Mutating a minibinder against a Roadblock/LAMTOR2 domain protein

The starting design is a 91-residue helical minibinder that lays its first helix across the strands of its target, a Roadblock/LAMTOR2 domain-containing protein from Thermoprotei.

Target: MSYRQFLVAVESAFRAKGCLATIKNDVLLAKCLSGSIQMAYVVEREIEGFIRLSLLTDVPVEGAEGDILDYNFSLYGVKVMRDSEGFLVLAFELPEDCAMLLGAGRLLKEAERLSDLYRKVRDFLFKSRS

Starting binder: SKRRLLYKLIRIDLIIDRIASLSEENKDEKGKEKLKNFDAIKEFAEKVLTDDDDDFDWDDIDEDELEDYLDEALDDLQDALDELEKKKKKN

Predicted starting complex, target first:
Amino acid sequence: MSYRQFLVAVESAFRAKGCLATIKNDVLLAKCLSGSIQMAYVVEREIEGFIRLSLLTDVPVEGAEGDILDYNFSLYGVKVMRDSEGFLVLAFELPEDCAMLLGAGRLLKEAERLSDLYRKVRDFLFKSRS
Amino acid sequence: SKRRLLYKLIRIDLIIDRIASLSEENKDEKGKEKLKNFDAIKEFAEKVLTDDDDDFDWDDIDEDELEDYLDEALDDLQDALDELEKKKKKN
């Protein structure tokens, strides 16, 4: 299975769950409505040999970077990050050959896990700032 | 470079949706009026994020000029979002 064929499979899986999904320049973009919250996902090959599934958010991290680092210590297999624009981003990464062996369904399960984690991180950050 | 532009477009789409939601929740006509300033970029972002590759030619785009436009829009959107969230906090 090629990387492009994998992205097409992931695109179909997101669409089957009712999300808007498209592939641009070998990057999959998906927008899913979860309750009242829009979830924006990116699937890409950031480093040769790895695939990254990212959940992009509109939550600024400024002033809470230390709390994010502390929160990361309790997490397994997930990154909670600040991007170059200062926004919260959650990511799941795995070797490309593992992703293709496990298939698009695994990536969709990880997307759901990222959305669940996002809600917890957002609540954590809100309480920290209160 | 094209990946960076796509990330910026996704972010713009998210922030516009958030501003629209907050403006509706607060019945804030000033927030609704501010959204009109972003109609063109919202339409562009939706086209890129929902259209298939065969209808859009990334190779014809001046990436530096587009990035400058998106960065300016992001700054304006962040300012607008910050103002709306400050109002909600007071309520």

The binder's Y7, I10 and L14 cover a nonpolar patch that includes target L29, A40, V42 and L56. Salt bridges surround it, and the other helices and a loop add contacts at the edges. All structures and binding changes here are computed from predicted interfaces, not measured. Each step mutates the parent, meaning the best design up to that point.

Step 1 is L14P, in helix 1, where the leucine rests against target Q38, A40, L56 and T57. The mutation is expected to weaken the complex and is dropped. The variant has no reliable placement on the target. Proline probably both removes packing surface and disturbs the helix.

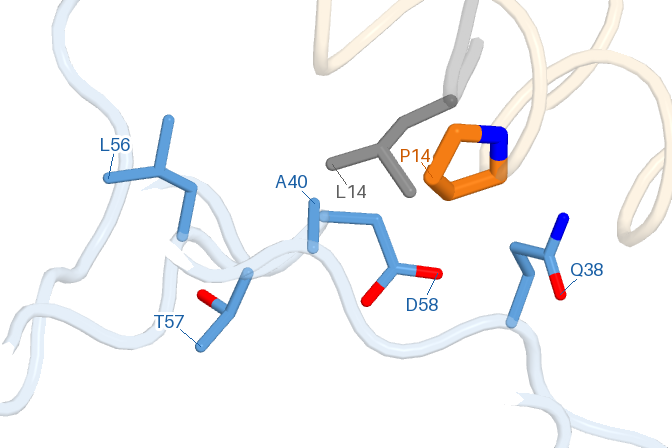
L14P near target Q38, A40, L56 and T57, with the old side chain gray, the new one orange and target residues blue. Only one of the repeated predictions is pictured each time, with dashes for its possible hydrogen bonds; only those that persist from model to model count as bonds in the text.

Step 2, D53E, lengthens a loop residue that forms a salt bridge with target K24. In the modelled complex, the variant binds about as favorably as the parent, which stays. Glutamate only grazes K24, suggesting that this bridge contributes little.

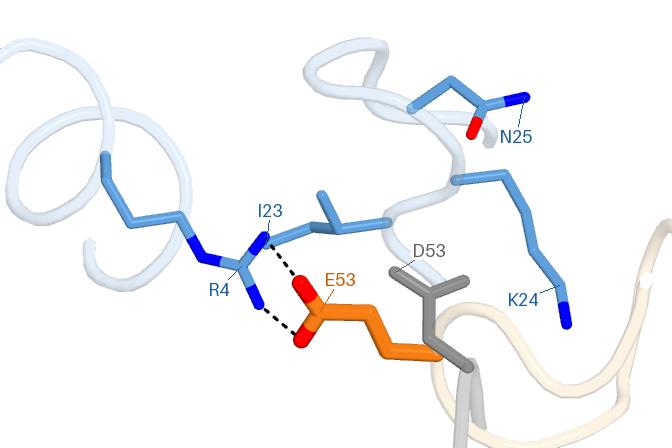
D53E beside target I23, K24 and N25.

In step 3, D13I replaces a helix 1 aspartate paired with target K31. Predicted affinity falls, so D13 stays. No dependable bound arrangement emerges, but a likely cost is that isoleucine cannot balance the lysine's charge.

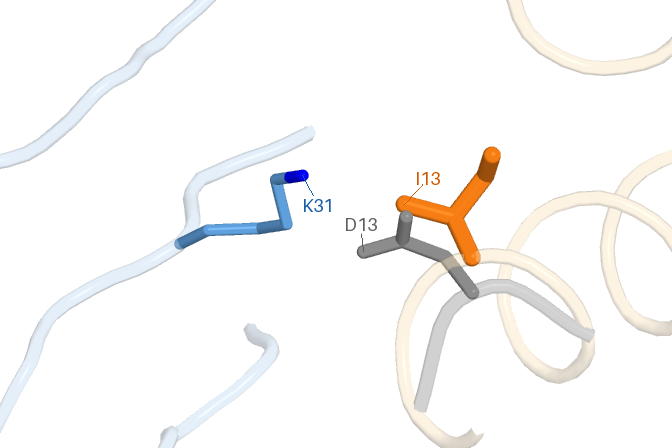
D13I beside target K31.

Step 4 is L81Y, at a helix 3 leucine that just brushes target D58. Relative to the parent, computed binding is essentially unchanged, and the mutation is not kept. Tyrosine also only brushes D58, so its bulk seems to add little. Elsewhere, binder R3 gains some packing while I10 and L14 lose some.

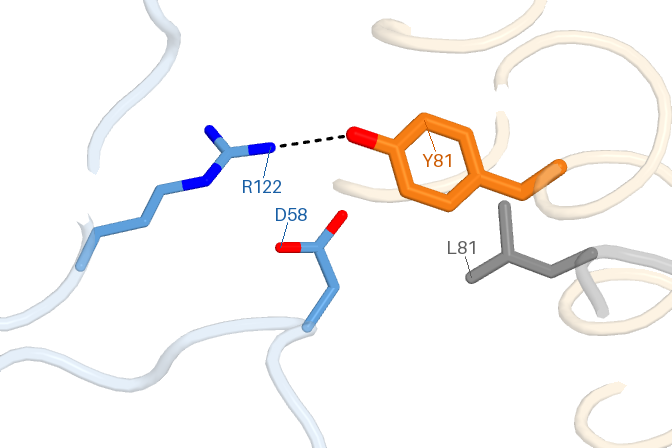
L81Y with target D58 and R122.

Step 5, L6F, enlarges a helix 1 residue lying against target K24. The variant is predicted to preserve affinity, and the parent stays. The ring meets target V27 instead, and binder T50 picks up target T22, apparently an even trade.

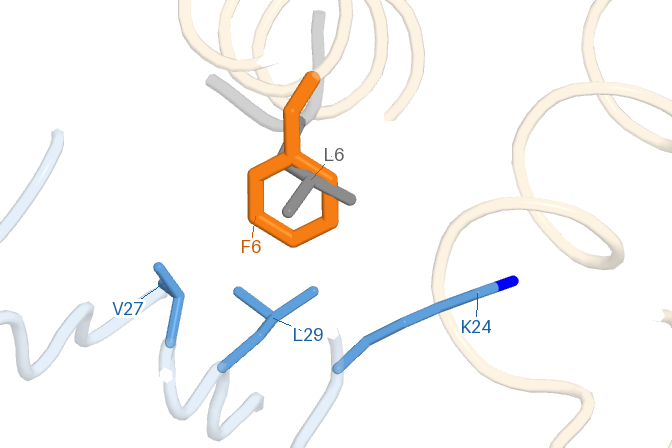
L6F among target K24, V27 and L29.

Step 6 combines Y7M, R11E, D17S and L49E. Y7 touches target V42 and L56 and hydrogen-bonds to E44, while R11 engages target D83, F87 and the T57 backbone. D17 pairs with target K31, and L49, in helix 2, touches target L29. The set yields a binder predicted to grip less firmly, and it is discarded. Its placement is uncertain. Putting an acid beside target D83 is a plausible culprit, but no mutation is isolated.

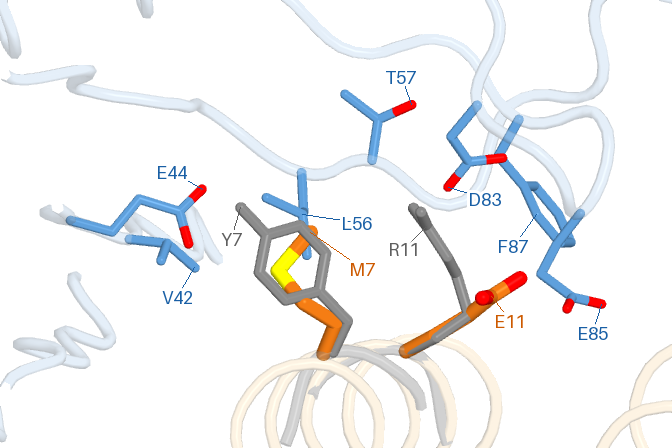
R11E and Y7M, overlaid on the parent's pose, near target V42, E44, L56, D83 and F87.

Step 7 brings L6I, K8G, I15F and D52I. L6 and I15 contact target K24 and F87 respectively, K8 pairs with target E85, and the loop's D52 pairs with target R15 while sitting near target E11. The combination is expected to weaken the complex and is dropped. There are no trustworthy new contacts to interpret. Glycine may loosen helix 1 and the lost charge pairs may matter, though the effects cannot be separated.

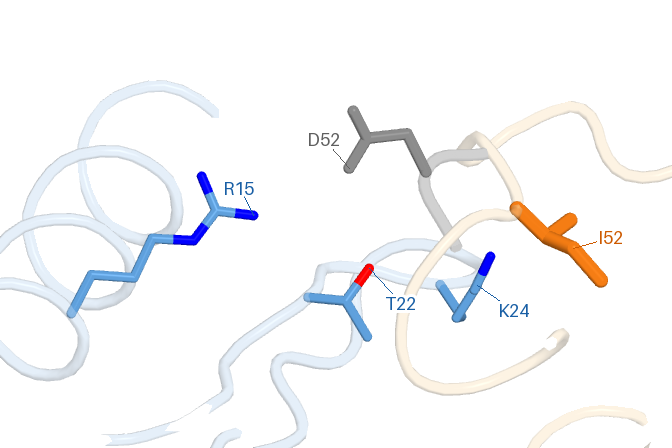
D52I, overlaid on the parent's pose, with target R15, T22 and K24.

Step 8, K8D, reverses the helix 1 charge that pairs with target E85. In the modelled complex, the variant binds about as well as the parent, so lysine stays. Acid now faces acid, and binder I10 shifts from target L29 and L56 to A40. That tolerance suggests the original bridge is worth little.

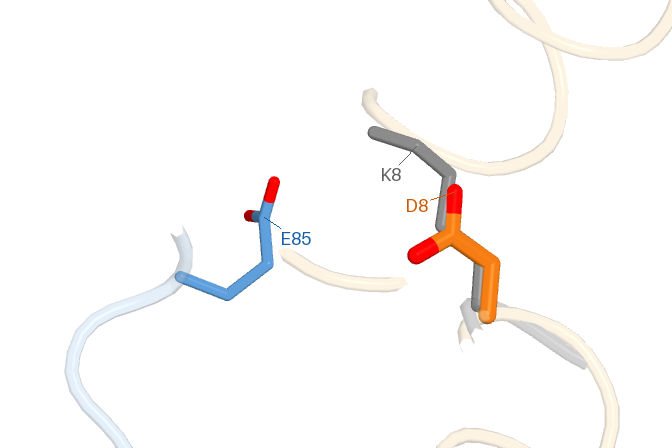
K8D beside target E85.

Step 9 is D17F, at a helix 1 aspartate that shares target K31 with binder D13. Predicted affinity rises, and this becomes the parent. Phenylalanine settles against target L33 and Q38. Binder I10 and L49 lose their packing with target L29, while binder K42 no longer sits near the like-charged target K31. Covering L33 probably pays more than the old bridge did, especially with D13 still serving K31.

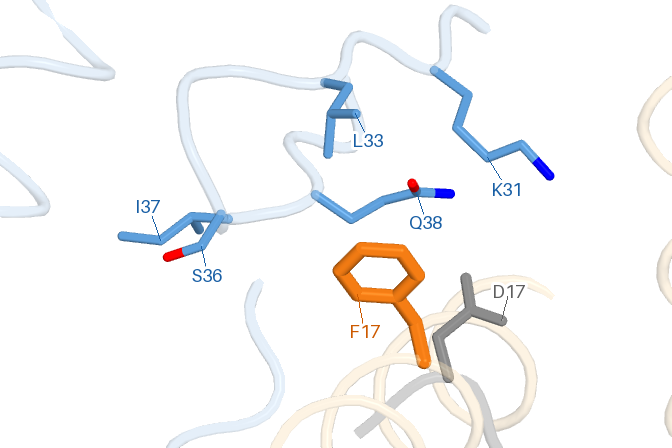
D17F with target K31, L33 and Q38.

Step 10 is R18W. In the parent, this helix 1 arginine lies against target D58 and forms a salt bridge with it, though the positive target R122 is close. Computed binding deteriorates sharply, and arginine stays. Tryptophan contacts target T57 and D58, and binder L14, I15 and Q78 all gain packing. Those additions apparently cannot make up for leaving D58 beside a bulky ring without its charge partner.

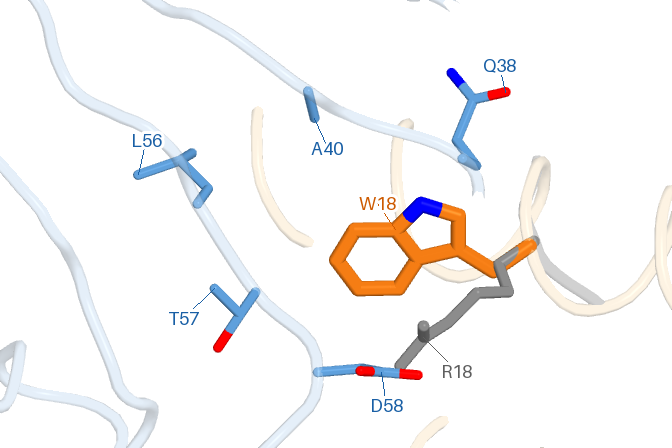
R18W near target T57 and D58, with the parent overlaid on the new pose.

Step 11, L81K, changes a helix 3 leucine that now has no consistent target contact. The variant is predicted to enhance affinity and becomes the parent. Lysine forms a salt bridge with target D58 and hydrogen-bonds to its backbone. Binder R11 and L14 also gain contact with target L56, and binder Q78 with target F87. Since tyrosine made no difference here earlier, the benefit likely comes from a flexible positive side chain reaching an acidic loop.

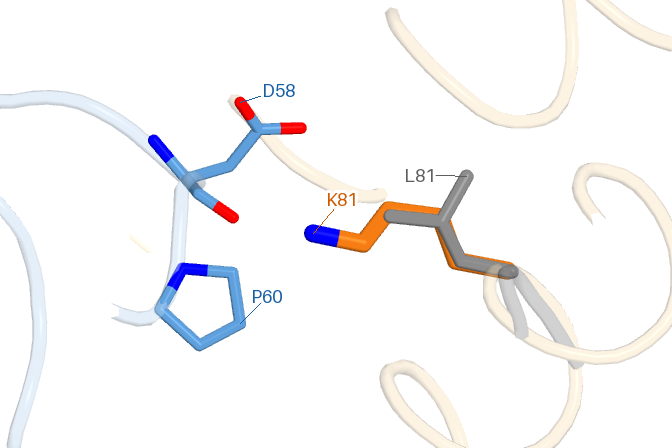
L81K with target D58 and P60.

Step 12 combines Y7M, D13N, F17N and K81L. In the parent, Y7 meets target V42, E44 and L56; D13 bonds to target K31 and Q38; F17 covers target L33 and Q38; and K81 holds target D58. The resulting binder is predicted to grip far less firmly and is discarded. M7 retains only target V42, N13 hydrogen-bonds to target K31, and N17 and L81 make only glancing contact, although binder I10 regains target L29. Losing both earlier improvements probably contributes, but the individual shares are unknown.

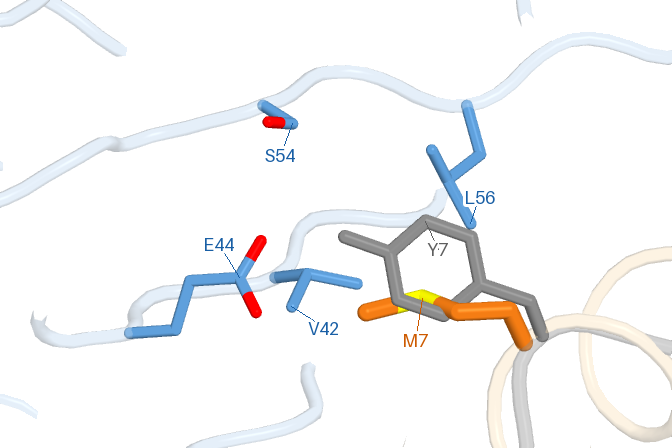
Y7M with target V42, E44 and L56.

Step 13 is E85Q, at the binder's own E85 in helix 3, which makes no lasting contact with the target. It is expected to leave the complex about as stable and is not kept. Glutamine stays clear of the target too, which likely explains the result.

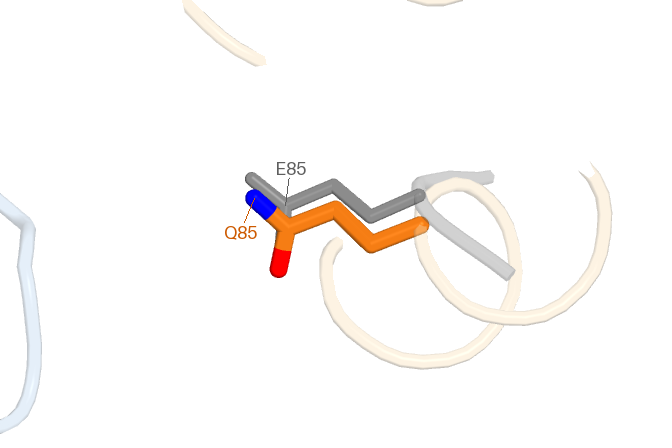
E85Q on the binder, with no target residue near enough to draw.

Step 14 makes L14Y, F17H, S21G and K47L. L14 sits against target Q38, A40, L56 and T57, and F17 against target L33 and Q38. S21 skims target S36, while K47 in helix 2 has no regular partner. In the computed comparison, the variant binds far less favorably, and the parent stays. It cannot be placed reliably. Crowding at 14, added polarity at 17 and a helix-weakening glycine could each contribute.

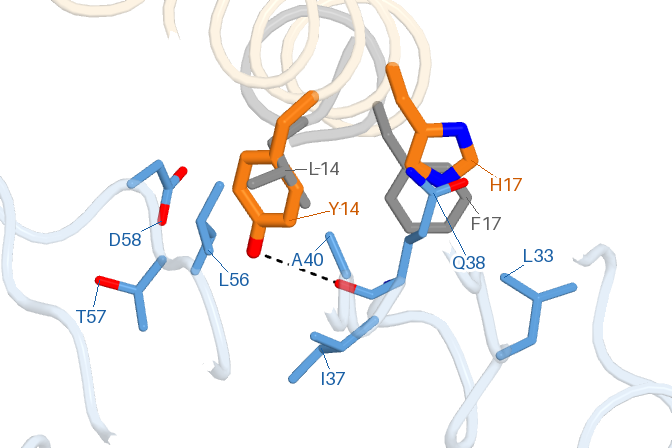
L14Y and F17H among target L33, Q38, A40 and L56.

Step 15, Y7D, removes the helix 1 ring that lies over target V42, E44 and L56 and hydrogen-bonds to E44. Predicted affinity holds roughly steady, and the parent is retained. Aspartate touches only target L56, which binder L14 now loses, and binder R3 is no longer near the like-charged target R52. That relief might offset something, but the contacts do not really explain the tolerance.

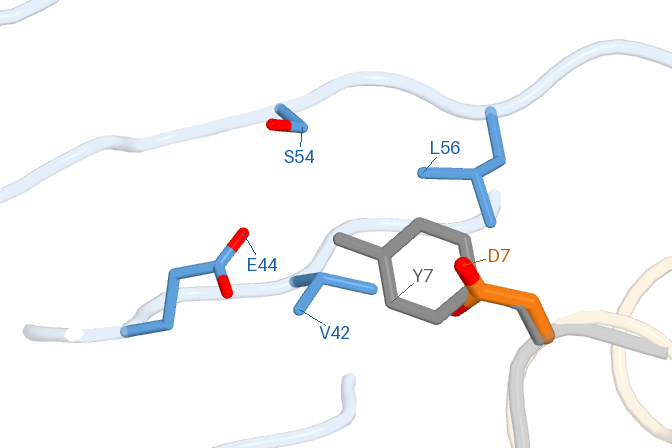
Y7D with target V42, E44 and L56.

Step 16 combines Y7F, I15L, F44I and L49F. Y7 has the contacts just described, and I15 lightly touches target D58 and F87. In helix 2, F44 has no consistent target contact and L49 only grazes target T22 and L29. Relative to the parent, predicted binding improves, and all four are kept. F49 spreads across target L20, A21, T22, L29, A30 and K31. F7 keeps target V42 and L56 but loses E44, L15 leans on target D58, and I44 stays off the interface.

Elsewhere, binder D53 gains packing against target K24, binder D13 loses its hydrogen bond to target Q38, and binder K81 loses its salt bridge to target D58. The larger ring at 49 covering an underused strand surface is an attractive explanation, but none of these mutations is tested alone.

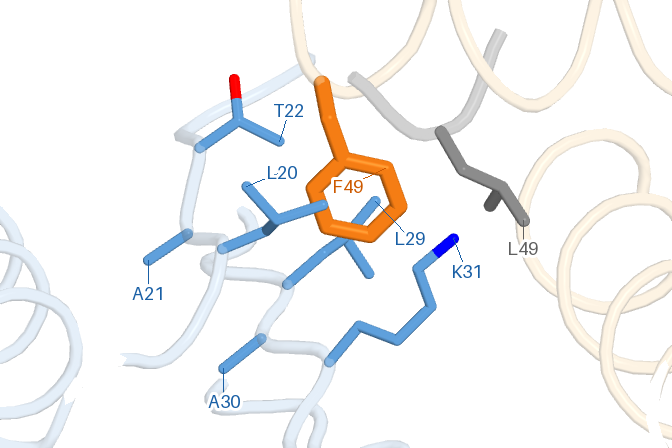
L49F with target L20, T22, L29 and K31, and the parent overlaid on the new pose.

That variant is the best overall and is predicted to bind far better than the start. It carries Y7F, I15L, D17F, F44I, L49F and L81K.

Final binder: SKRRLLFKLIRIDLLIFRIASLSEENKDEKGKEKLKNFDAIKEIAEKVFTDDDDDFDWDDIDEDELEDYLDEALDDLQDAKDELEKKKKKN

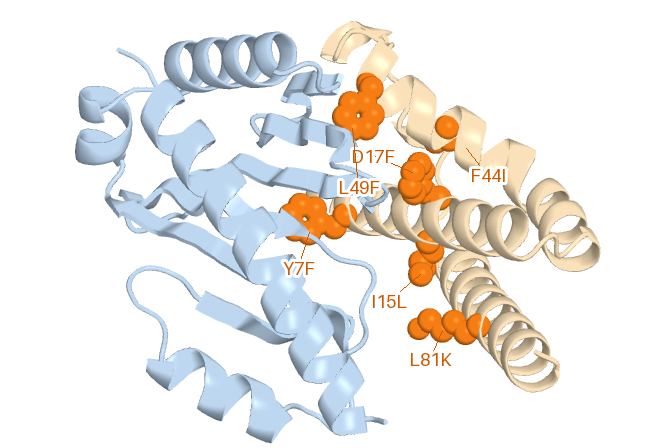
The final complex, with the target pale blue, the binder pale orange and side chains that differ from the start as orange spheres.

For this target, the predictions favor an intact first helix presenting nonpolar side chains to the strands: leucine at binder position 14, and phenylalanine at 17 over target L33 and Q38. Phenylalanine at 49 and 7 and leucine at 15 also appear to suit it, though their support comes from a combined change. Around that core, they favor aspartate at binder 13 for target K31, and arginine at 18 and lysine at 81 near target D58, even though the K81 bridge does not persist. Binder R11 keeps its hold on target D83 and T57, but is never changed on its own.

Binder positions 6, 7, 8, 53 and 85 tolerate the single mutations tried. The predictions argue against proline at 14, and against swapping the charges at 13 or 18 for hydrophobic bulk.